# Mutation review of a nanobody against a nuclear transport factor 2 family protein

The target is a bacterial nuclear transport factor 2 family protein.

Target sequence: MHPNEQLIERFYQSFQKRDADGMAACYHQDVLFSDPVFPDLRGDAARGMWRMLCARGKDLELTFNAVRADDSTGSAHWEARYTFSGSGRKVHNTIDAQFEFRDGKIYRHEDQFDFWRWSRMALGPAGLLLGWTPILRNGVRKKAAKGLADFMAKSR

Starting nanobody, numbered sequentially along the chain: QVQLQESGGGLVQAGGSLRLSCAASGNIFRLNVMGWYRQAPGKEREFVASILSDGSTKYADSVKGRFTISRDNAKNTVYLQMNSLKPEDTAVYYCAVVDFTADGELRLDLYWGQGTQVTVSS

This is the structural model for those sequences.
Amino acid sequence: MHPNEQLIERFYQSFQKRDADGMAACYHQDVLFSDPVFPDLRGDAARGMWRMLCARGKDLELTFNAVRADDSTGSAHWEARYTFSGSGRKVHNTIDAQFEFRDGKIYRHEDQFDFWRWSRMALGPAGLLLGWTPILRNGVRKKAAKGLADFMAKSR
Amino acid sequence: QVQLQESGGGLVQAGGSLRLSCAASGNIFRLNVMGWYRQAPGKEREFVASILSDGSTKYADSVKGRFTISRDNAKNTVYLQMNSLKPEDTAVYYCAVVDFTADGELRLDLYWGQGTQVTVSS
């Protein structure tokens, strides 16, 4: 197994245990992270987002597969099942991850998932009507960014 | 509060057409989404189509090319033109409105109509 495949596996295995320190150890100091909800997180903000998810994801069930990597790039598929705290609804999110590596660490991490599919599960009928729009996506992004900033302020 | 009044349902033969309308009254924020759901007997309510206040639209795959959603913003009214109707389109059709504020609080207010029966005979 390529060392960078082992690195990706350690990242997700840490997440399965809600071990935020283990996840952070896989990241480069200057890591860049993005997904549909957090489009631009850098360094401590990226690590902080995973700490927040580990702290708040008490019923999270996570699986991953299709881990591939070479010296410079990698990919994985992962899935999360949890209760969305904003509505109490069950979510089964499916995510494709892309990675870039530097100095034996994850330097860039991009997660992609279908935001409309997510919003239908998380927000119900309102999500079905609205979740395909940039207006809802931008609103969710803004609320998530505020939540992360608040979490990181309390953790300092 | 927002109130929704649907009209235009009825009985039609397969291949026929119907046009549904739904007028929204009451206080609605500047940004809203109007749309249609349907519920067949013994099934869950399913998404049909939605339209944003700027006119952009989204359709369920099962109705694409046959149904057209439109709106009149001056009247706060949404329409569903249903062409090439099939027996499987038989359902109660519900109008829905989401009125929202995305100012960091992200408030979504969902309103439902009473429903109108559409029956497509073979």

All structures and binding effects here are computed and would need experiments to confirm them.

## I51Y/T57W/V98Y

With I51Y/T57W/V98Y in place, the binder is predicted to underperform the starting design, which remains the reference. In CDR3, Val98 packs against target Ala126 and Leu129, whereas Tyr98 reaches Leu130 instead. The CDR2 mutations add no contacts, and the binder's Tyr37, Phe47 and Leu106 each lose some packing, suggesting that the added bulk disturbs the fit.

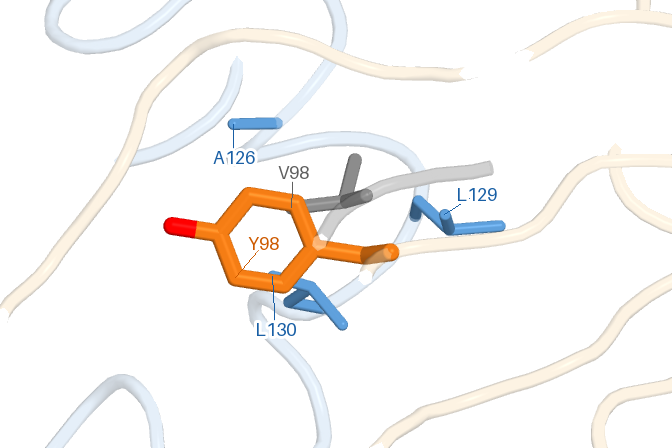
V98Y beside target Ala126, Leu129 and Leu130, with the old side chain gray, the new one orange and target residues blue. These views use one predicted model apiece and draw its polar contacts as dashes; some don't hold up in repeat predictions, and the text doesn't count them.

## T57S

For binding to the target, T57S is predicted to be beneficial, and it becomes the reference. Threonine and serine at this CDR2 position both only graze target Trp132, so the contacts do not explain why removing a methyl group helps.

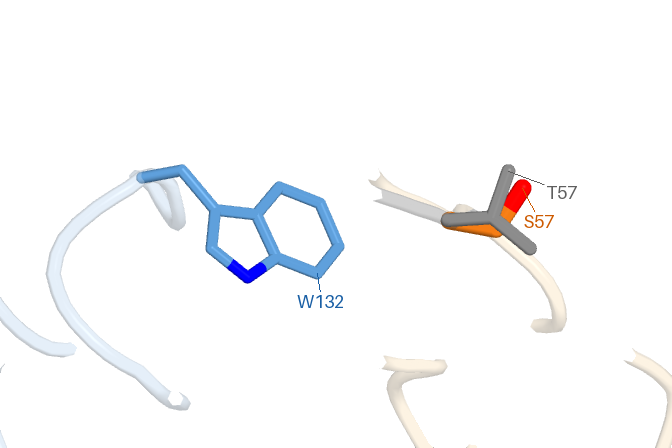
T57S near target Trp132.

## V33F/V98M

The V33F/V98M variant shows sharply reduced predicted binding and is dropped. In the reference, Val33 of CDR1 and Val98 both pack against target Leu129 and Leu130. Enlarging both may overcrowd this patch, but the candidate yields no reliable complex to inspect.

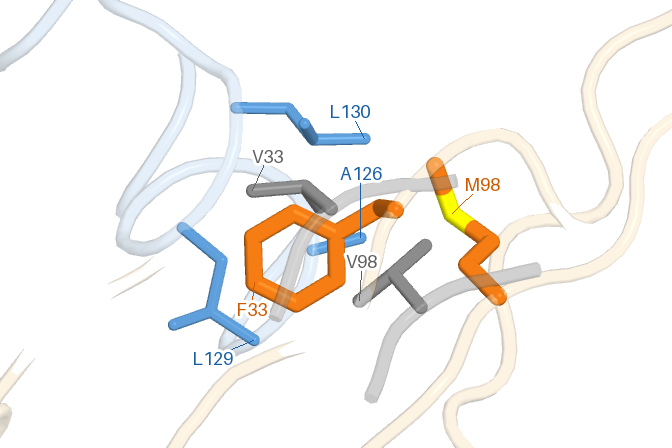
V33F and V98M with target Ala126, Leu129 and Leu130.

## F100Y/A102V/L106I

Predicted affinity improves with F100Y/A102V/L106I, and all three CDR3 mutations carry forward. Tyr100 keeps phenylalanine's contacts with target Leu130 and Ile135. Val102 reaches target Ile135 and Leu136, where alanine had no steady contact. Ile106 stays on target Gly139 and Val140 but trades Leu136 for Lys143.

Elsewhere, the binder's Ser50 and Leu52 gain packing on target Trp132, and its Leu108 on Leu123. Broader hydrophobic coverage plausibly explains the gain, though no mutation can be credited individually.

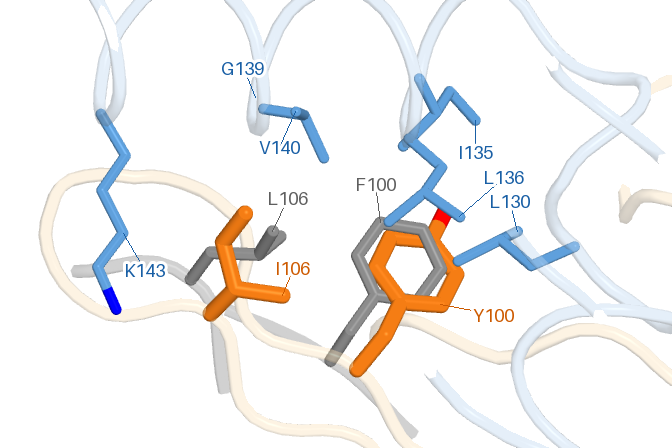
F100Y and L106I among target Leu130, Ile135, Leu136, Gly139, Val140 and Lys143.

## S53R/V98L/D109N

If S53R/V98L/D109N is introduced, the prediction is essentially no change, so the reference stands. Leu98 adds target Leu130 to valine's contacts, while binder positions 53 and 109 stay unengaged. The binder's Glu105 gains a salt bridge to target Lys143, but its Val102 loses Leu136, which may offset the gains.

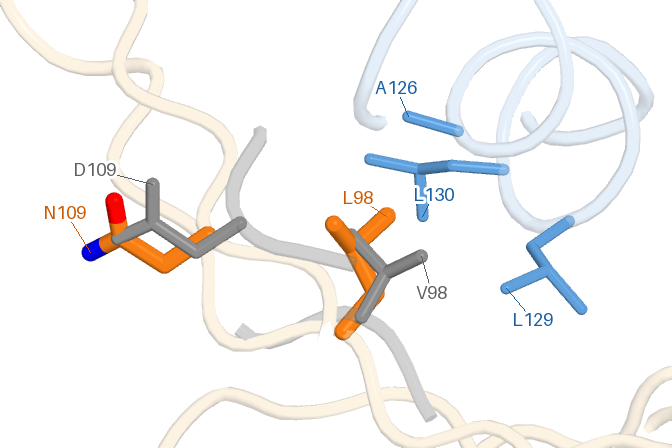
V98L and D109N, shown with target Ala126, Leu129 and Leu130.

## V33L/Y100L/G104A

When V33L/Y100L/G104A is applied, binding should weaken greatly, and the candidate is set aside. It enlarges Val33 beside target Leu129 and Leu130, removes the ring that lies against Leu130 and Ile135, and replaces a CDR3 glycine that brushes Lys143. No dependable binding arrangement emerges, so the cause is unresolved.

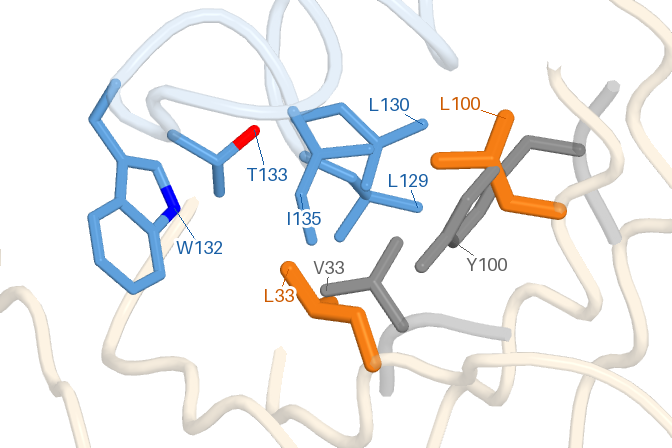
V33L and Y100L with target Leu129, Leu130, Trp132, Thr133 and Ile135.

## K58F/G104W

With K58F/G104W in place, the binder is predicted to fall far below the reference, which is kept. Phe58 in CDR2 meets target Trp116 and Trp132 just as lysine does, but the binder's Ser50 loses its packing on Trp132. Trp104 only skims target Lys142 and Lys143, so it may sacrifice glycine's backbone freedom for little return.

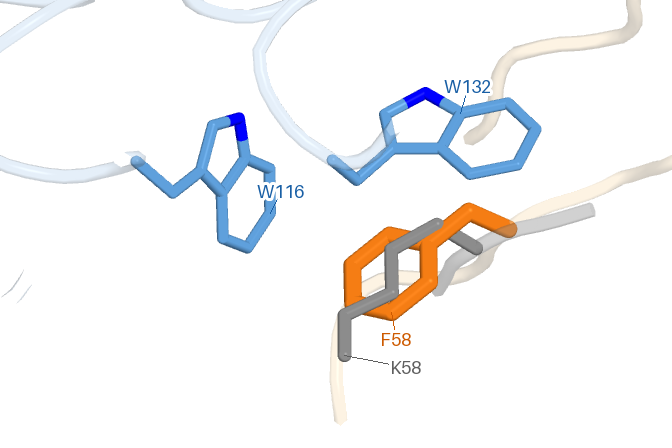
K58F beside target Trp116 and Trp132.

## L52R/G104I

For binding, L52R/G104I is predicted to be strongly detrimental, and neither mutation is retained. Arg52 keeps leucine's contacts with target Trp132 and Thr133 but loses Ile135, and its charge probably suits this nonpolar surface poorly. Ile104 remains marginal at target Lys143, while the binder's Val102 loses Leu136.

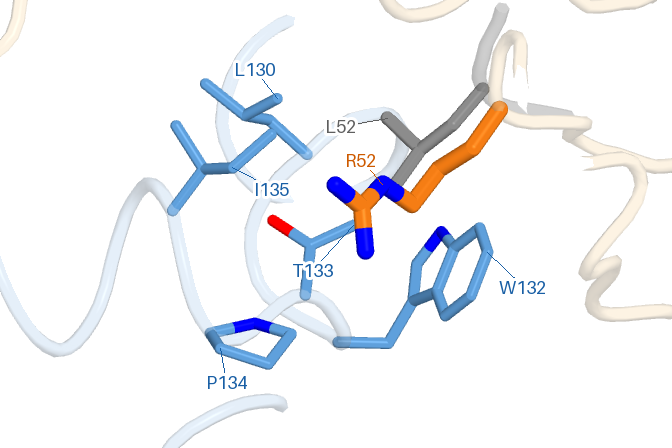
L52R near target Leu130, Trp132, Thr133, Pro134 and Ile135.

## K58N/L110F

The K58N/L110F variant shows much weaker predicted binding and is discarded. Phe110 in CDR3 extends leucine's contact with target Pro125 to Ala126 and Leu129, and Asn58 still meets both target tryptophans. However, the binder's Ser50, Leu52 and Val102 lose packing on Trp132, Ile135 and Leu136, respectively. A local gain seems to come at the expense of the wider fit.

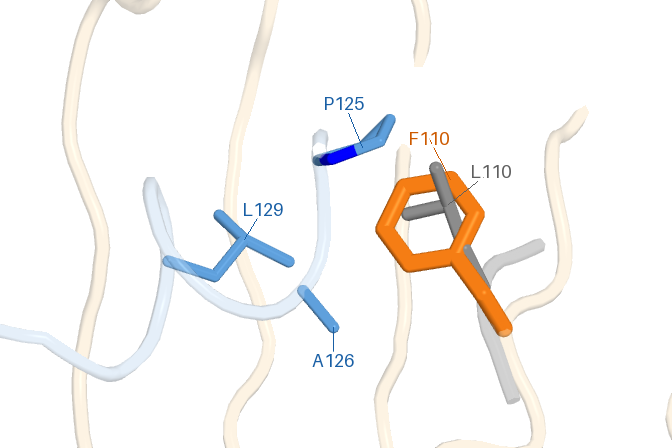
L110F against target Pro125, Ala126 and Leu129.

## G35H/V97M/L108W

Predicted affinity is severely compromised by G35H/V97M/L108W, leaving the reference unchanged. The binder's Gly35 and Val97 sit at the edge of contact with target Leu129, and its Leu108 rests on Leu123 and Ala126. All three grow, so crowding is plausible, but the modelled complex is too uncertain to confirm it.

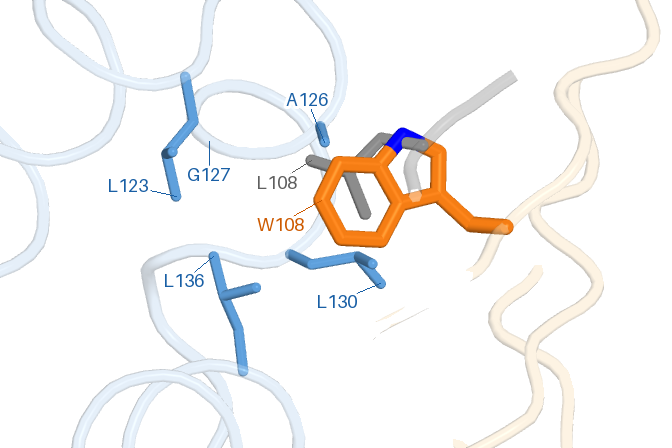
L108W with target Leu123, Ala126, Gly127, Leu130 and Leu136.

## S56R

If S56R is introduced, binding is expected to stay about the same, and the mutation is not adopted. Arginine at this CDR2 position packs on target Trp132 as serine does. The salt bridge from binder Glu105 to target Lys143 reappears, again without an overall gain.

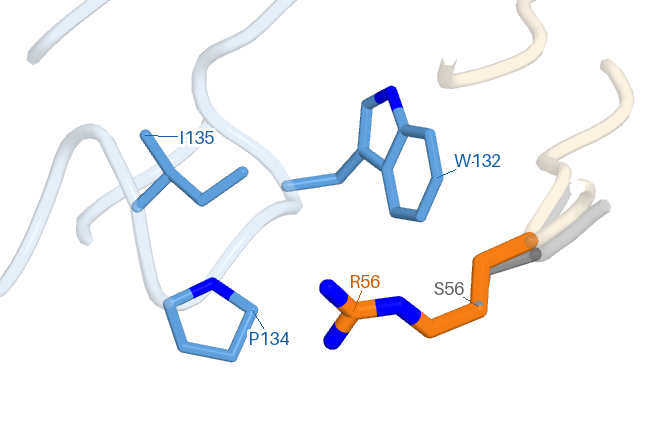
S56R near target Trp132, Pro134 and Ile135.

## S53R/V98L/V102L

When S53R/V98L/V102L is applied, binding should remain roughly unchanged, so the reference holds. Leu98 again adds target Leu130, Leu102 keeps valine's contacts with Ile135 and Leu136, and Arg53 finds no steady partner. The binder's Ile106 loses target Gly139. Leucine appears tolerated at 98 and 102 without offering an advantage.

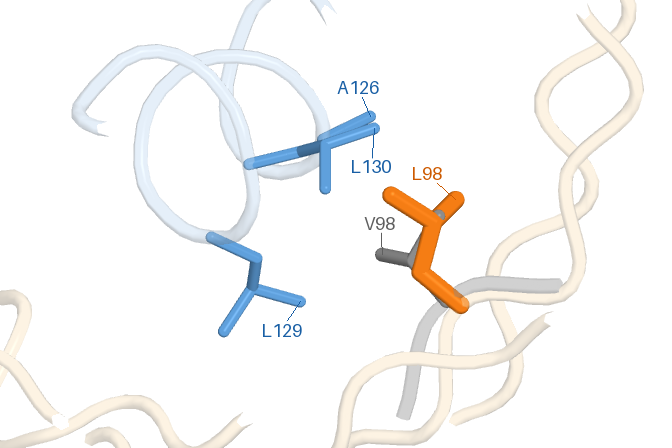
V98L beside target Ala126, Leu129 and Leu130.

## L31N/E105D

With L31N/E105D in place, the binder is predicted to outperform the reference and replaces it. Asp105 in CDR3 forms a salt bridge with target Lys143 that the reference's glutamate lacks, although binder Val102 loses Leu136. Position 31 in CDR1 makes no steady contact either way.

The shorter acid may hold the charge pair more firmly. Still, glutamate formed this bridge in neutral candidates, and a contribution from Asn31 cannot be excluded.

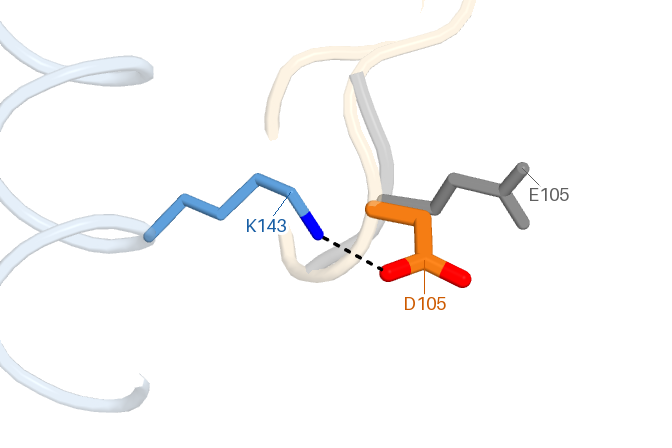
E105D beside target Lys143.

## D99N/L110M

For binding, D99N/L110M is predicted to be beneficial, and both mutations join the reference. Met110 keeps leucine's contact with target Pro125 and adds Ala126, with no losses elsewhere. Its flexible chain may fit more easily than phenylalanine's rigid ring. Asn99 removes a CDR3 charge without engaging the target, and its share of the gain is unknown.

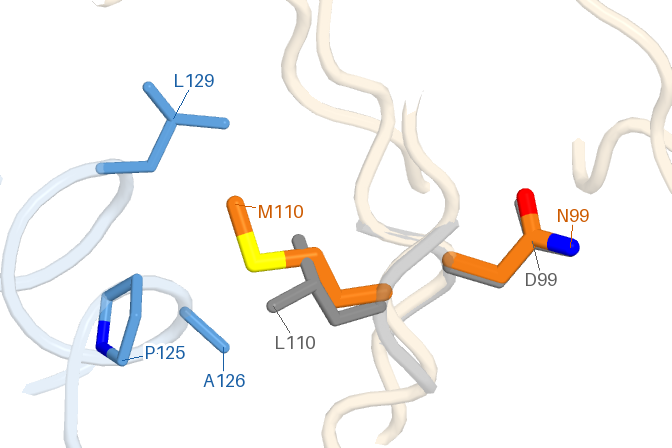
D99N and L110M, shown with target Pro125, Ala126 and Leu129.

## D103Y/I106L/L108Y

The D103Y/I106L/L108Y variant shows greatly reduced predicted binding and is not kept. Tyr103 loses aspartate's glancing contact with target Lys142. Leu106 gains target Leu136 but gives up Val140 and Lys143, while Tyr108 reaches the same partners as leucine. Binder Met110 gains target Leu129, but Val102 loses Ile135. Together, these shifts suggest that CDR3 sits less well along the target helix.

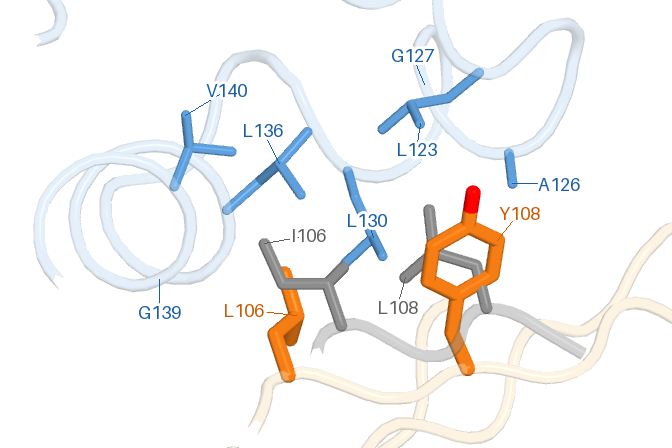
I106L and L108Y among target Leu123, Ala126, Gly127, Leu130, Leu136, Gly139 and Val140.

## V33A/L52I/L108K

Predicted affinity is compromised by V33A/L52I/L108K, so the reference stays. Ala33 loses target Leu129, Ile52 loses Ile135, and charged Lys108 leaves the nonpolar Leu123 and Ala126. The binder's Phe47, Val98 and Val102 also shed contacts. New packing by Val98 and Ile106 around target Leu130 apparently fails to compensate.

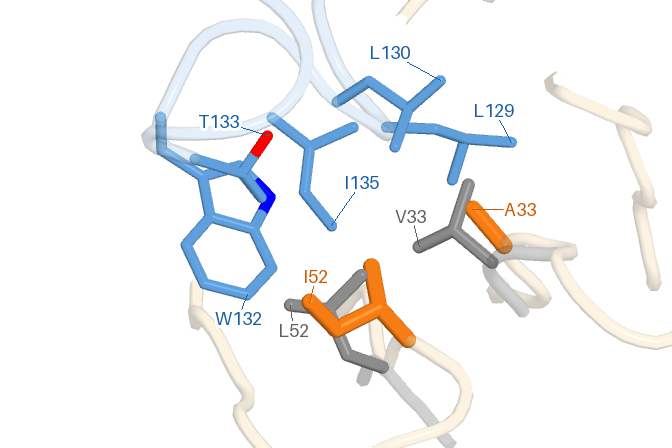
V33A and L52I with target Leu129, Leu130, Trp132, Thr133 and Ile135.

## V33A/M110L

If V33A/M110L is introduced, the prediction is impaired binding, and the candidate is dropped. Ala33 again misses target Leu129, Leu110 gives up Ala126, and the binder's Leu52 loses Ile135. Thinner hydrophobic packing is a likely explanation, though the two mutations cannot be separated.

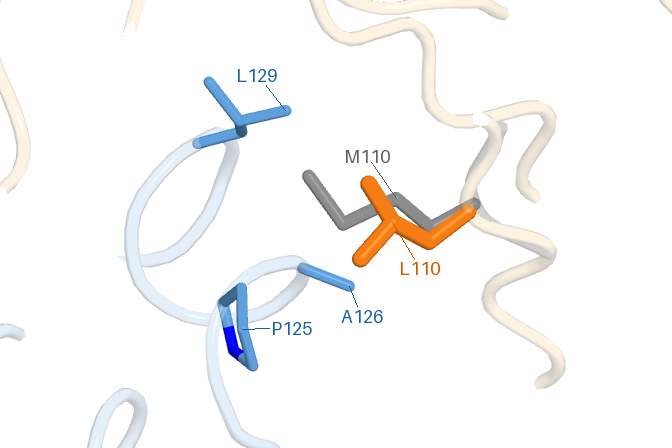
M110L beside target Pro125, Ala126 and Leu129.

## The final design and what the target favors

The best design carries L31N/T57S/D99N/F100Y/A102V/E105D/L106I/L110M. It is predicted to bind far better than the start, with a confidently modelled interface.

Final sequence: QVQLQESGGGLVQAGGSLRLSCAASGNIFRNNVMGWYRQAPGKEREFVASILSDGSSKYADSVKGRFTISRDNAKNTVYLQMNSLKPEDTAVYYCAVVNYTVDGDIRLDMYWGQGTQVTVSS

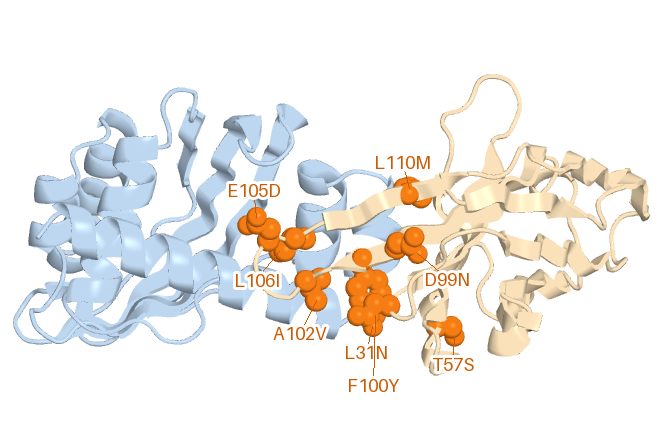
The final complex, with the target pale blue, the binder pale orange and side chains that differ from the start as orange spheres.

The predictions favor close hydrophobic packing along the target's helical stretch from Leu123 to Leu130. The binder supplies compact aliphatic side chains at Val33, Val98 and Leu108, a flexible one at Met110, and framework aromatics at Tyr37, Phe47 and Trp112. Its Tyr37 and Ser50 hydrogen-bond to the backbone of target Pro125 and Leu129, respectively.

Target Trp132 is met by Ser50, which also hydrogen-bonds to it, and by Leu52, Ser56 and Lys58. Target Ile135 favors the nonpolar surfaces of Leu52, aromatic Tyr100 and Val102. Further along, binder Ile106 covers Gly139, Val140 and Lys143, and acidic Asp105 pairs with that lysine. Serine is preferred to threonine at binder position 57, for reasons the contacts do not reveal.

The predictions argue against aromatics at binder positions 98, 108 and 110, positive charge at 52 or 108, and replacing Val33, Lys58 or Gly104. These cautions all come from combined mutations, so each is provisional. Extra contacts at one position are not enough, and the favored designs preserve packing across both the Leu129 and Trp132–Ile135 patches.